# A nanobody against a DUF4440 domain-containing protein

The starting design is a nanobody (VHH) that meets its target, a DUF4440 domain-containing protein from Methylophilaceae, through CDR2 and CDR3. All structures and binding changes here are computed from modelled interfaces, and none is measured.

Target sequence: MTNSDFNAVATQLNQAWDAAFNVKDHAQVVSFYDDEATVLPAGAGQVNGKDALLTFWQGAIASGIVDHKLELIHAEADGNLAFQRGHWSAAVVNAEGQRQSFSGNVHLLYRKQADGNWKLLSHIWN

Starting nanobody: QVQLVESGGGLVQAGGSLRLSCAVSGRTSSNQLMGWFRQAPGKEREFVATINPLFGLTLYADSVKGRFTISRDTAKNMVFLQMNSLKIEDTALYYCAVSGADGGRMSTSPERYDYWGQGTQVTVSS

The predicted pose of the binder on its target:
Amino acid sequence: MTNSDFNAVATQLNQAWDAAFNVKDHAQVVSFYDDEATVLPAGAGQVNGKDALLTFWQGAIASGIVDHKLELIHAEADGNLAFQRGHWSAAVVNAEGQRQSFSGNVHLLYRKQADGNWKLLSHIWN
Amino acid sequence: QVQLVESGGGLVQAGGSLRLSCAVSGRTSSNQLMGWFRQAPGKEREFVATINPLFGLTLYADSVKGRFTISRDTAKNMVFLQMNSLKIEDTALYYCAVSGADGGRMSTSPERYDYWGQGTQVTVSS
Repeated sequence: MTNSDFNAVATQLNQAWDAAFNVKDHAQVVSFYDDEATVLPAGAGQVNGKDALLTFWQGAIASGIVDHKLELIHAEADGNLAFQRGHWSAAVVNAEGQRQSFSGNVHLLYRKQADGNWKLLSHIWN
Repeated sequence: QVQLVESGGGLVQAGGSLRLSCAVSGRTSSNQLMGWFRQAPGKEREFVATINPLFGLTLYADSVKGRFTISRDTAKNMVFLQMNSLKIEDTALYYCAVSGADGGRMSTSPERYDYWGQGTQVTVSS
């Protein structure tokens, strides 16, 4: 797969991840992750494996995080590994109905599965 | 059972800095908010800052944005408030607070915080 091919794949994966998160389906969000995935949140400890990821993404939704968007800067694949550099944005709606926007940089590492699909192996942002 | 002890208050000249600390003991959950509130004489207790312990996401009162920074040390179960560019109107008794067990949703309302410290006095002089 060429670099330009994986940019299109990463864009589609971003859209699918955002759609799942934004309809508050944390189980669907976790389905995008490899069984050995690690999430590295800004300012928090790392989250390892699918059971912990279910709790983590359910917590993100419960916190009031909405309107999540991943925007691709660059993606490449080499063999069974691929990565993306991107920007993320989201908002938090607090219990009082007030909205505050957040954004930062994100790096995503993917591993190709036996069925040819790509799953997130590592997910870090700041 | 949850106990909160604030420290770091004192007298400081306008434009100066202070760092408040709050030690949190007892049983807490990973989705309970940790925050700072303040109360000046004759005024209602007002929100200053809160941090989501699961993600490190923060909310600030408009009056302190850009001057105050909330942070935490998860391993030591501590929360901090770095106060820079202090103004006379920042003079108040500062309380550390932790949300109730139903936590997760970000909140600026003192009613959603069940556990409170005794407070530490900050006095800003001209």

Numbering runs sequentially along each chain, with no antibody scheme. In CDR2, L54, F55, L57 and L59 cover a mostly nonpolar surface that includes target F56, G59, A60, I65 and F102. In CDR3, R105 and M106 form backbone hydrogen bonds with target A62, S63 and A95, while S107, T108 and S109 hydrogen-bond to target E96. All mutations are in the binder. Each variant is built on and compared with the working design, the best so far.

1. Binder S107 hydrogen-bonds to the loop residue E96 of the target. What does S107V do? It is predicted to be very damaging, and the starting design stays. The variant has no reliable docked arrangement, so its contacts cannot be read. Valine lacks the hydroxyl and adds a branch, which probably leaves the target's carboxylate facing a group that cannot bond to it.

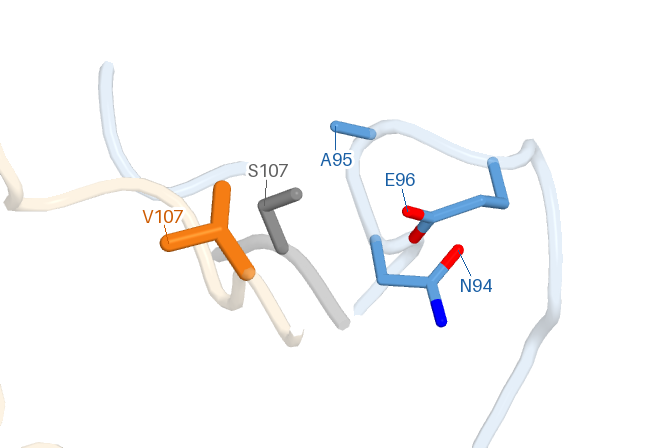
Close-up of S107V near target N94, A95 and E96, with the old side chain gray, the new one orange and target residues blue. In every panel, a dashed line is a polar contact in that particular model; the discussion ignores those that don't recur across predictions.

2. Binder F55 lies against target F56, G59, A60 and I65, and binder T108 hydrogen-bonds to target E96 through backbone and side chain. How does F55Y+T108Y fare? Computed binding goes up, and this becomes the working design. Y55 stays on the helix and hydrogen-bonds to the backbone of target F56 and A60. Y108 keeps the backbone bond and rests against target E96 and Q98. Binder L57 also reaches target V92, though CDR3 loses backbone bonds to target A62 and S63. The new contacts may outweigh those losses, but neither tyrosine can be credited alone.

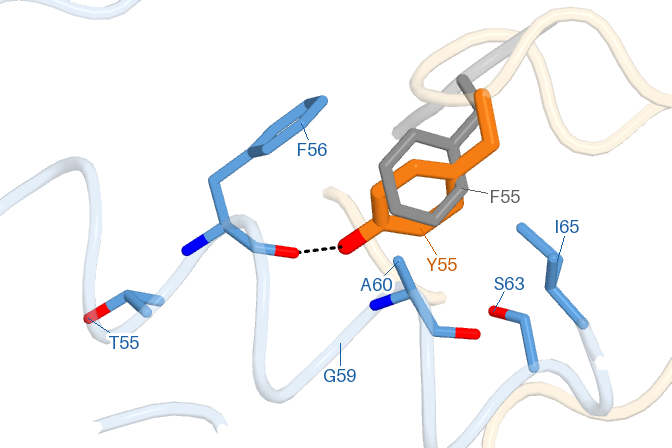
Close-up of F55Y with target T55, F56, G59, A60, S63 and I65.

3. Binder R105 bonds to the backbone of target V93 and lies along target N94 and A95, while binder S107 bonds to target E96. What follows from R105D+S107V? The pair is predicted to impair binding severely and is dropped, with no dependable pose. Aspartate brings negative charge near an acidic loop, which may be unfavorable. However, S107V was already very damaging alone in the starting design, so little can be concluded about R105D.

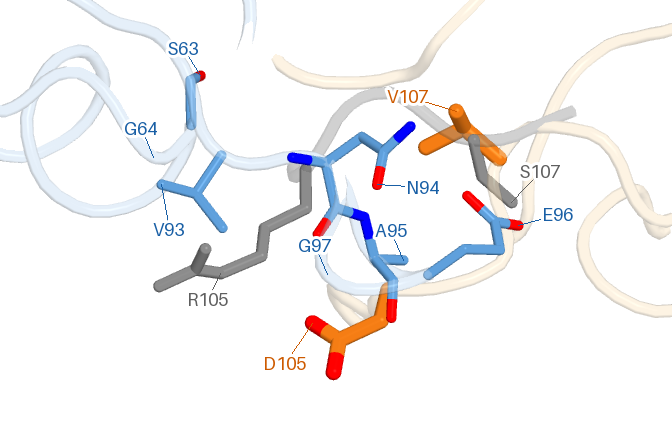
Close-up of R105D+S107V, laid onto the earlier design's pose, with target residues including V93, N94, A95 and E96.

4. S107D puts a small, charged side chain in place of the serine that bonds to target E96. What is the effect? Computed binding falls sharply, the pose is again uncertain, and the serine stays. Polarity alone seems insufficient. Serine can donate a hydrogen bond to glutamate, whereas aspartate normally cannot and would repel it.

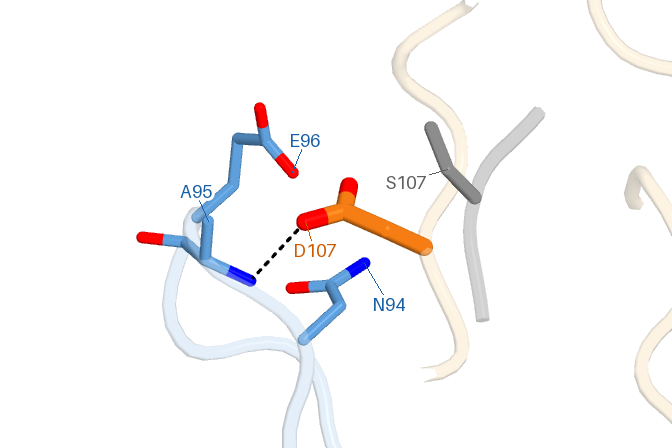
Close-up of S107D beside target N94, A95 and E96.

5. Binder G103, in CDR3, only grazes target A62 and S63. How does G103Y change things? It is predicted to be very harmful and is not kept. The tyrosine finds no consistent partner, while binder Y55 leaves target F56 and G59 for target W57, H68 and W88. This distant change suggests that the whole binder shifts, perhaps because CDR3 needs glycine's small size or flexibility to hold its shape.

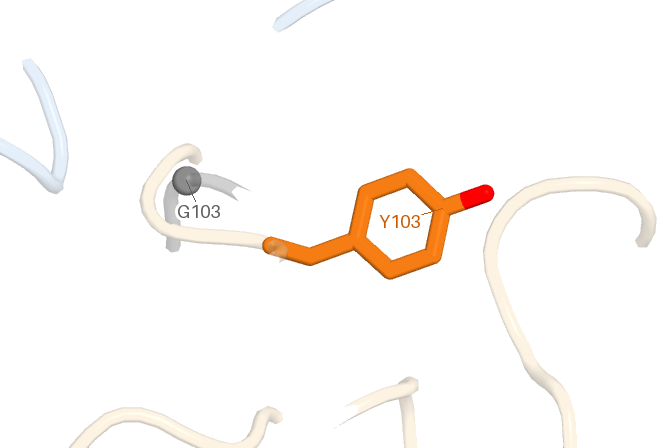
Close-up of G103Y, with no target residue near enough to be drawn.

6. Binder P53 sits at the fringe of target G43 and A44, and binder L57 nestles against target I65, V92 and F102. What comes of P53R+L57A? Computed binding drops steeply, so the working design stands. R53 makes no lasting contact, A57 no longer reaches target V92, and binder Y55 loses its hydrogen bonds to the helix. Removing proline may loosen CDR2, and alanine may underfill the hydrophobic patch, but the effects cannot be separated.

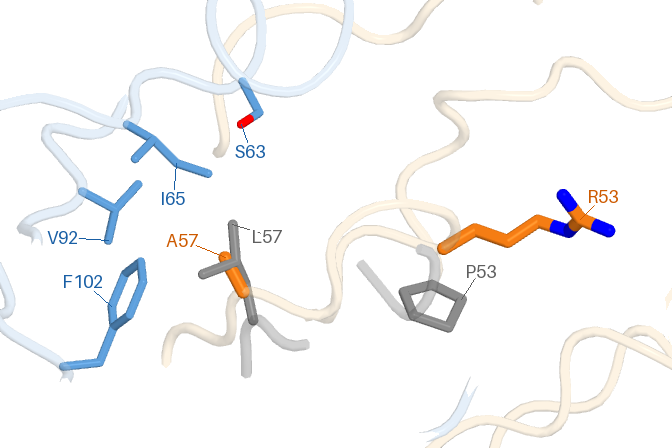
Close-up of P53R+L57A with target S63, I65, V92 and F102.

7. Binder Y55 covers target F56, G59, A60 and S63 and hydrogen-bonds to the helix backbone. What happens with Y55V? The mutation is predicted to be advantageous and joins Y108 in the working design. Valine gives up the hydrogen bonds but still touches target F56, G59 and A60. Binder M106 regains its backbone bond with target S63, and binder L54 moves from target F56 to T55. A compact side chain probably lets both loops settle more comfortably against the helix.

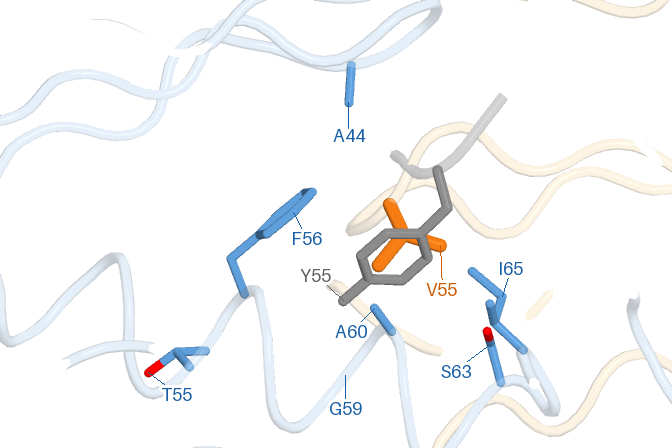
Close-up of Y55V with target residues including F56, G59, A60 and S63.

8. Binder T58 has only marginal contact with target F102, while binder Y108 engages target E96 and Q98. Where does T58S+Y108T lead? It is predicted to improve binding, and both mutations are carried forward. S58 remains peripheral, and the restored T108 keeps the backbone bond to target E96 but lacks the Q98 contacts. Binder L59 gains contact with target F102, while binder S109 loses its bond to target E96. These exchanges do not clearly explain the gain, though they suggest that the ring at 108 is dispensable.

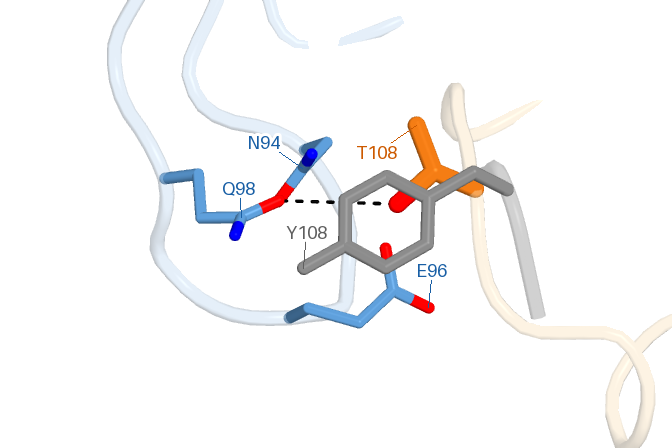
Close-up of Y108T with target N94, E96 and Q98.

9. Binder G104 just brushes target A62 and S63, and binder S109 rests against target E96. What is the result of G104H+S109N? Computed binding goes down, and neither mutation is kept. The new residues touch much the same partners as the old ones, so the contacts do not account for the decline. Losing glycine's backbone freedom is one possibility.

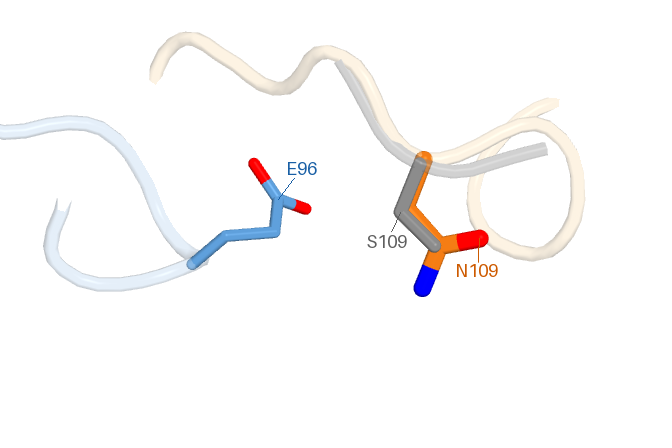
Close-up of S109N next to target E96.

10. Binder L57 spans target I65, V92 and F102, and binder G103 lies at the edge of target A62. How does L57F+G103A compare? It is predicted to be harmful and is set aside. F57 keeps target I65 and V92 but loses F102, and A103 has no stable contact. A flat ring may fit this patch less well than leucine, or even a methyl group may disturb CDR3 at 103.

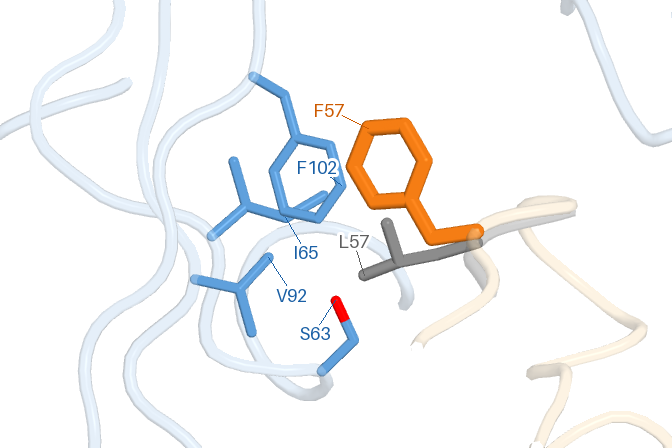
Close-up of L57F with target S63, I65, V92 and F102.

11. G104T alone replaces the glycine that skims target A62 and S63. What does it do? It is predicted to impair binding, so the glycine stays. Threonine does contact target A62, and binder T108 gains a hydrogen bond to target E96. Since added contacts do not yield a better prediction, the cost may lie in the loop, where glycine allows backbone angles that other residues adopt poorly.

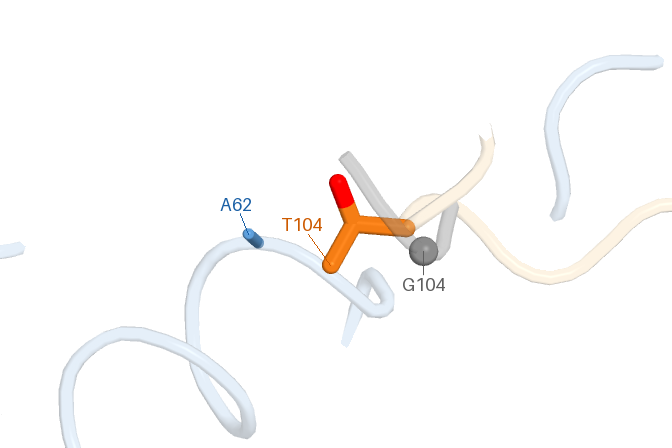
Close-up of G104T beside target A62.

12. Binder V55 now sits against target G59 and A60, with binder G104 close to target A62 and S63. What about V55F+G104L? The combination is predicted to be highly damaging and is discarded. F55 touches target F56, A60 and I65, and L104 touches target G59. Meanwhile, binder L54, L57 and M106 lose their packing against target T55, V92 and S63, respectively. The added bulk probably pushes the loops out of position, though each mutation's share is unknown.

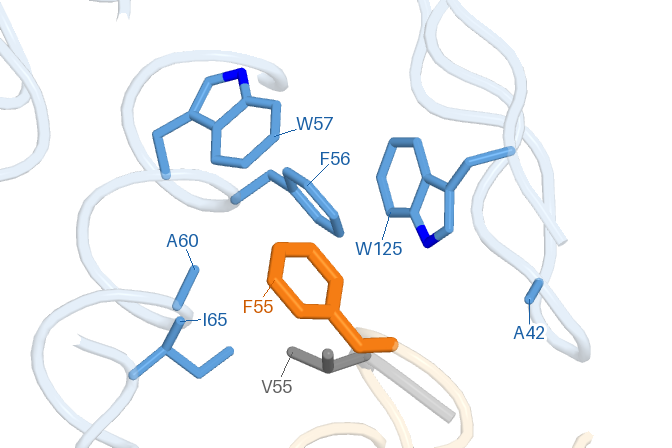
Close-up of V55F, with the old binder laid onto the new pose, showing target residues including F56, W57, A60 and I65.

13. Binder L59 leans on target F102, and binder S107 bonds to target E96. How does L59I+S107L turn out? Computed binding plunges, no trustworthy pose emerges, and the working design is unchanged. Like valine and aspartate, leucine at 107 cannot supply serine's hydroxyl. That is the likelier cause, leaving the effect of L59I unresolved.

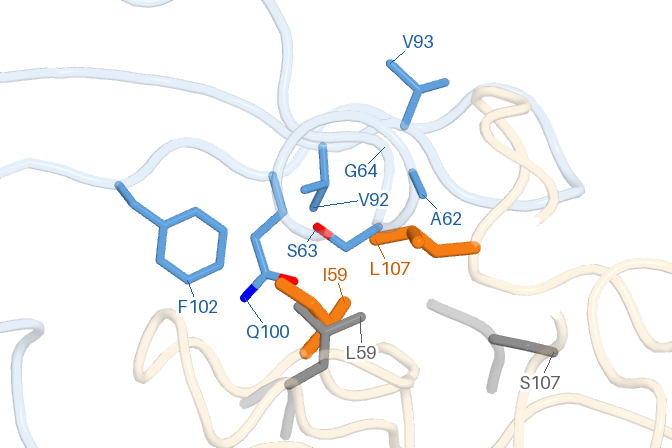
Close-up of L59I+S107L with target residues including S63, V92, Q100 and F102.

14. Binder L57 contacts target I65, V92 and F102, while binder R105 runs along target G64, N94 and A95. What does L57Y+R105I bring? It is predicted to impair binding greatly and is not adopted. Y57 keeps leucine's partners and adds target W88. I105 loses target G64 but forms a backbone bond with target A62, and binder L54 leaves target T55. The contacts explain little of so large a decline. Ring bulk or the loss of positive charge near the acidic loop could contribute.

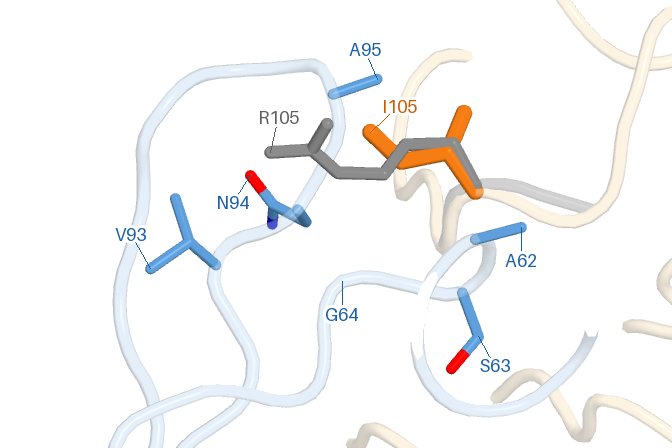
Close-up of R105I with target A62, S63, G64, V93, N94 and A95.

15. Binder N52 and G104 both make only faint contact with target S63, and G104 with target A62 too. What is the effect of N52Q+G104S? Computed binding declines, and both mutations are dropped. Q52 remains marginal, while S104 contacts target A62. The result fits a preference for glycine at 104, even over a small residue, although N52Q may also play a part.

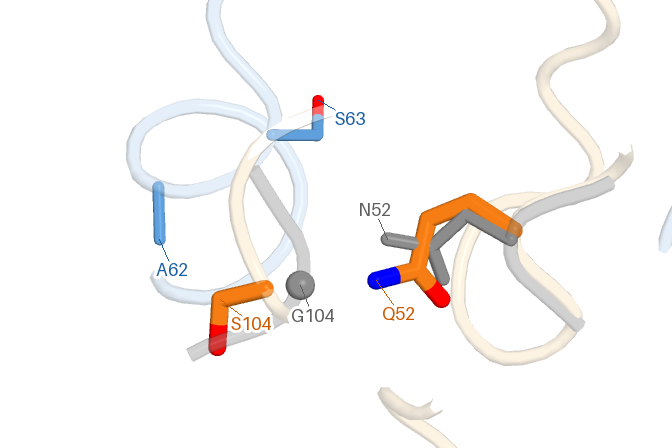
Close-up of N52Q+G104S near target A62 and S63.

16. Binder L59 touches target F102, and binder R112 lies against target A95. How does L59Y+R112H fare? It is predicted to be strongly harmful and is left behind. Y59 trades target F102 for V92, N94 and Q100, with a hydrogen bond to N94, and H112 scarcely reaches the target loop. The new polar contacts may not make up for the lost packing at either position.

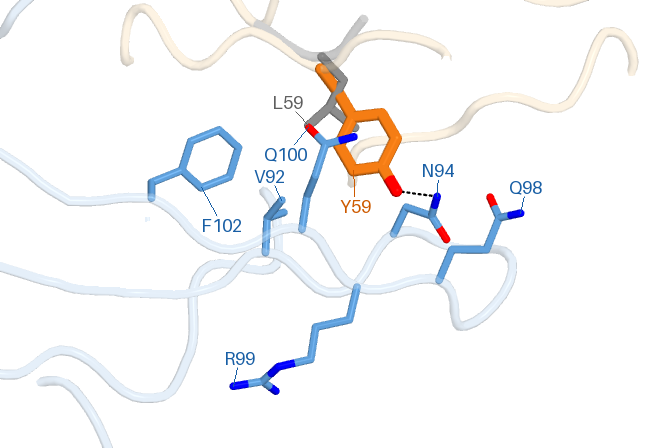
Close-up of L59Y with target V92, N94, Q98, R99, Q100 and F102.

17. Binder L54 rests on target T55, and binder L59 on target F102. What happens with L54F+L59F? Computed binding goes down a long way, and both leucines stay. F54 takes over target G59 and A60 and also touches F56, while binder V55 moves to target I65 and W125. F59 leaves target F102 for N94, Q98, R99 and Q100. The rings appear to shift CDR2 across the surface, though neither is tested alone.

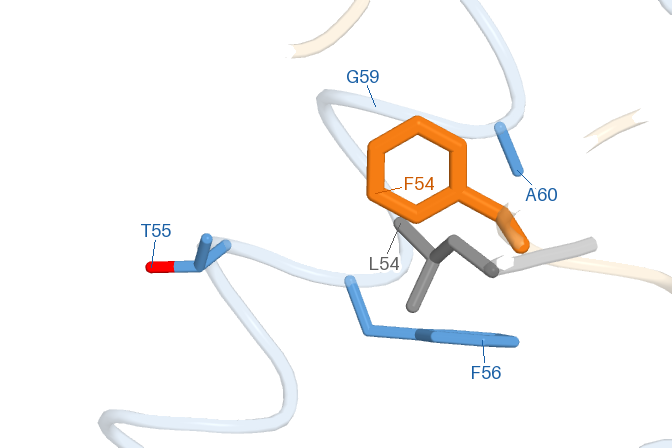
Close-up of L54F, with the old binder laid onto the new pose, showing target T55, F56, G59 and A60.

The best design overall comes from variant 8. It differs from the start only by F55V+T58S, since position 108 has returned to threonine. Its predicted binding is far better than the starting design's, and its interface is modelled with confidence.

Final nanobody: QVQLVESGGGLVQAGGSLRLSCAVSGRTSSNQLMGWFRQAPGKEREFVATINPLVGLSLYADSVKGRFTISRDTAKNMVFLQMNSLKIEDTALYYCAVSGADGGRMSTSPERYDYWGQGTQVTVSS

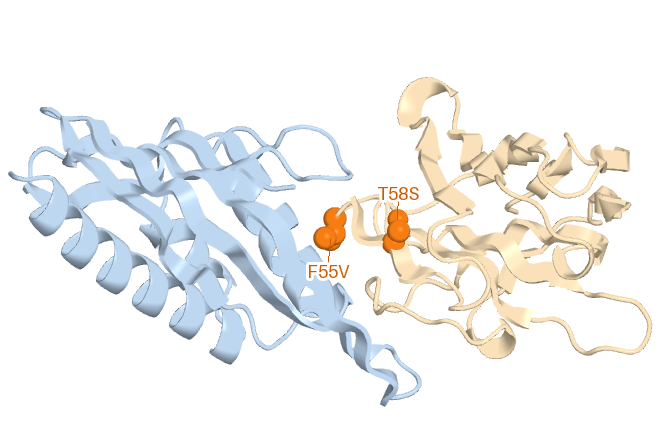
The whole final complex, with the target pale blue, the binder pale orange and side chains that differ from the start as orange spheres.

For this target, the predictions favor modest aliphatic side chains in CDR2: L54 against target T55, V55 against target G59 and A60, L57 across target I65, V92 and F102, and L59 on target F102. Valine is directly favored over tyrosine at 55, whereas support for the leucines comes only from paired mutations. Binder S58 sits at the margin, and framework K65 adds a hydrogen bond to target Q100.

In CDR3, the predictions most clearly favor serine at 107, a small hydrogen-bond donor for target E96, with binder T108 and S109 alongside. Binder M106 supplies backbone bonds to target S63 and A95, and the long side chains of binder R105 and R112 rest against the target loop at A95. Glycine is preferred at 103 and 104, probably for loop shape. The changes to avoid are nonpolar or acidic residues at 107, side chains at those glycines and, less certainly, aromatic rings at the CDR2 leucines, even when they add contacts.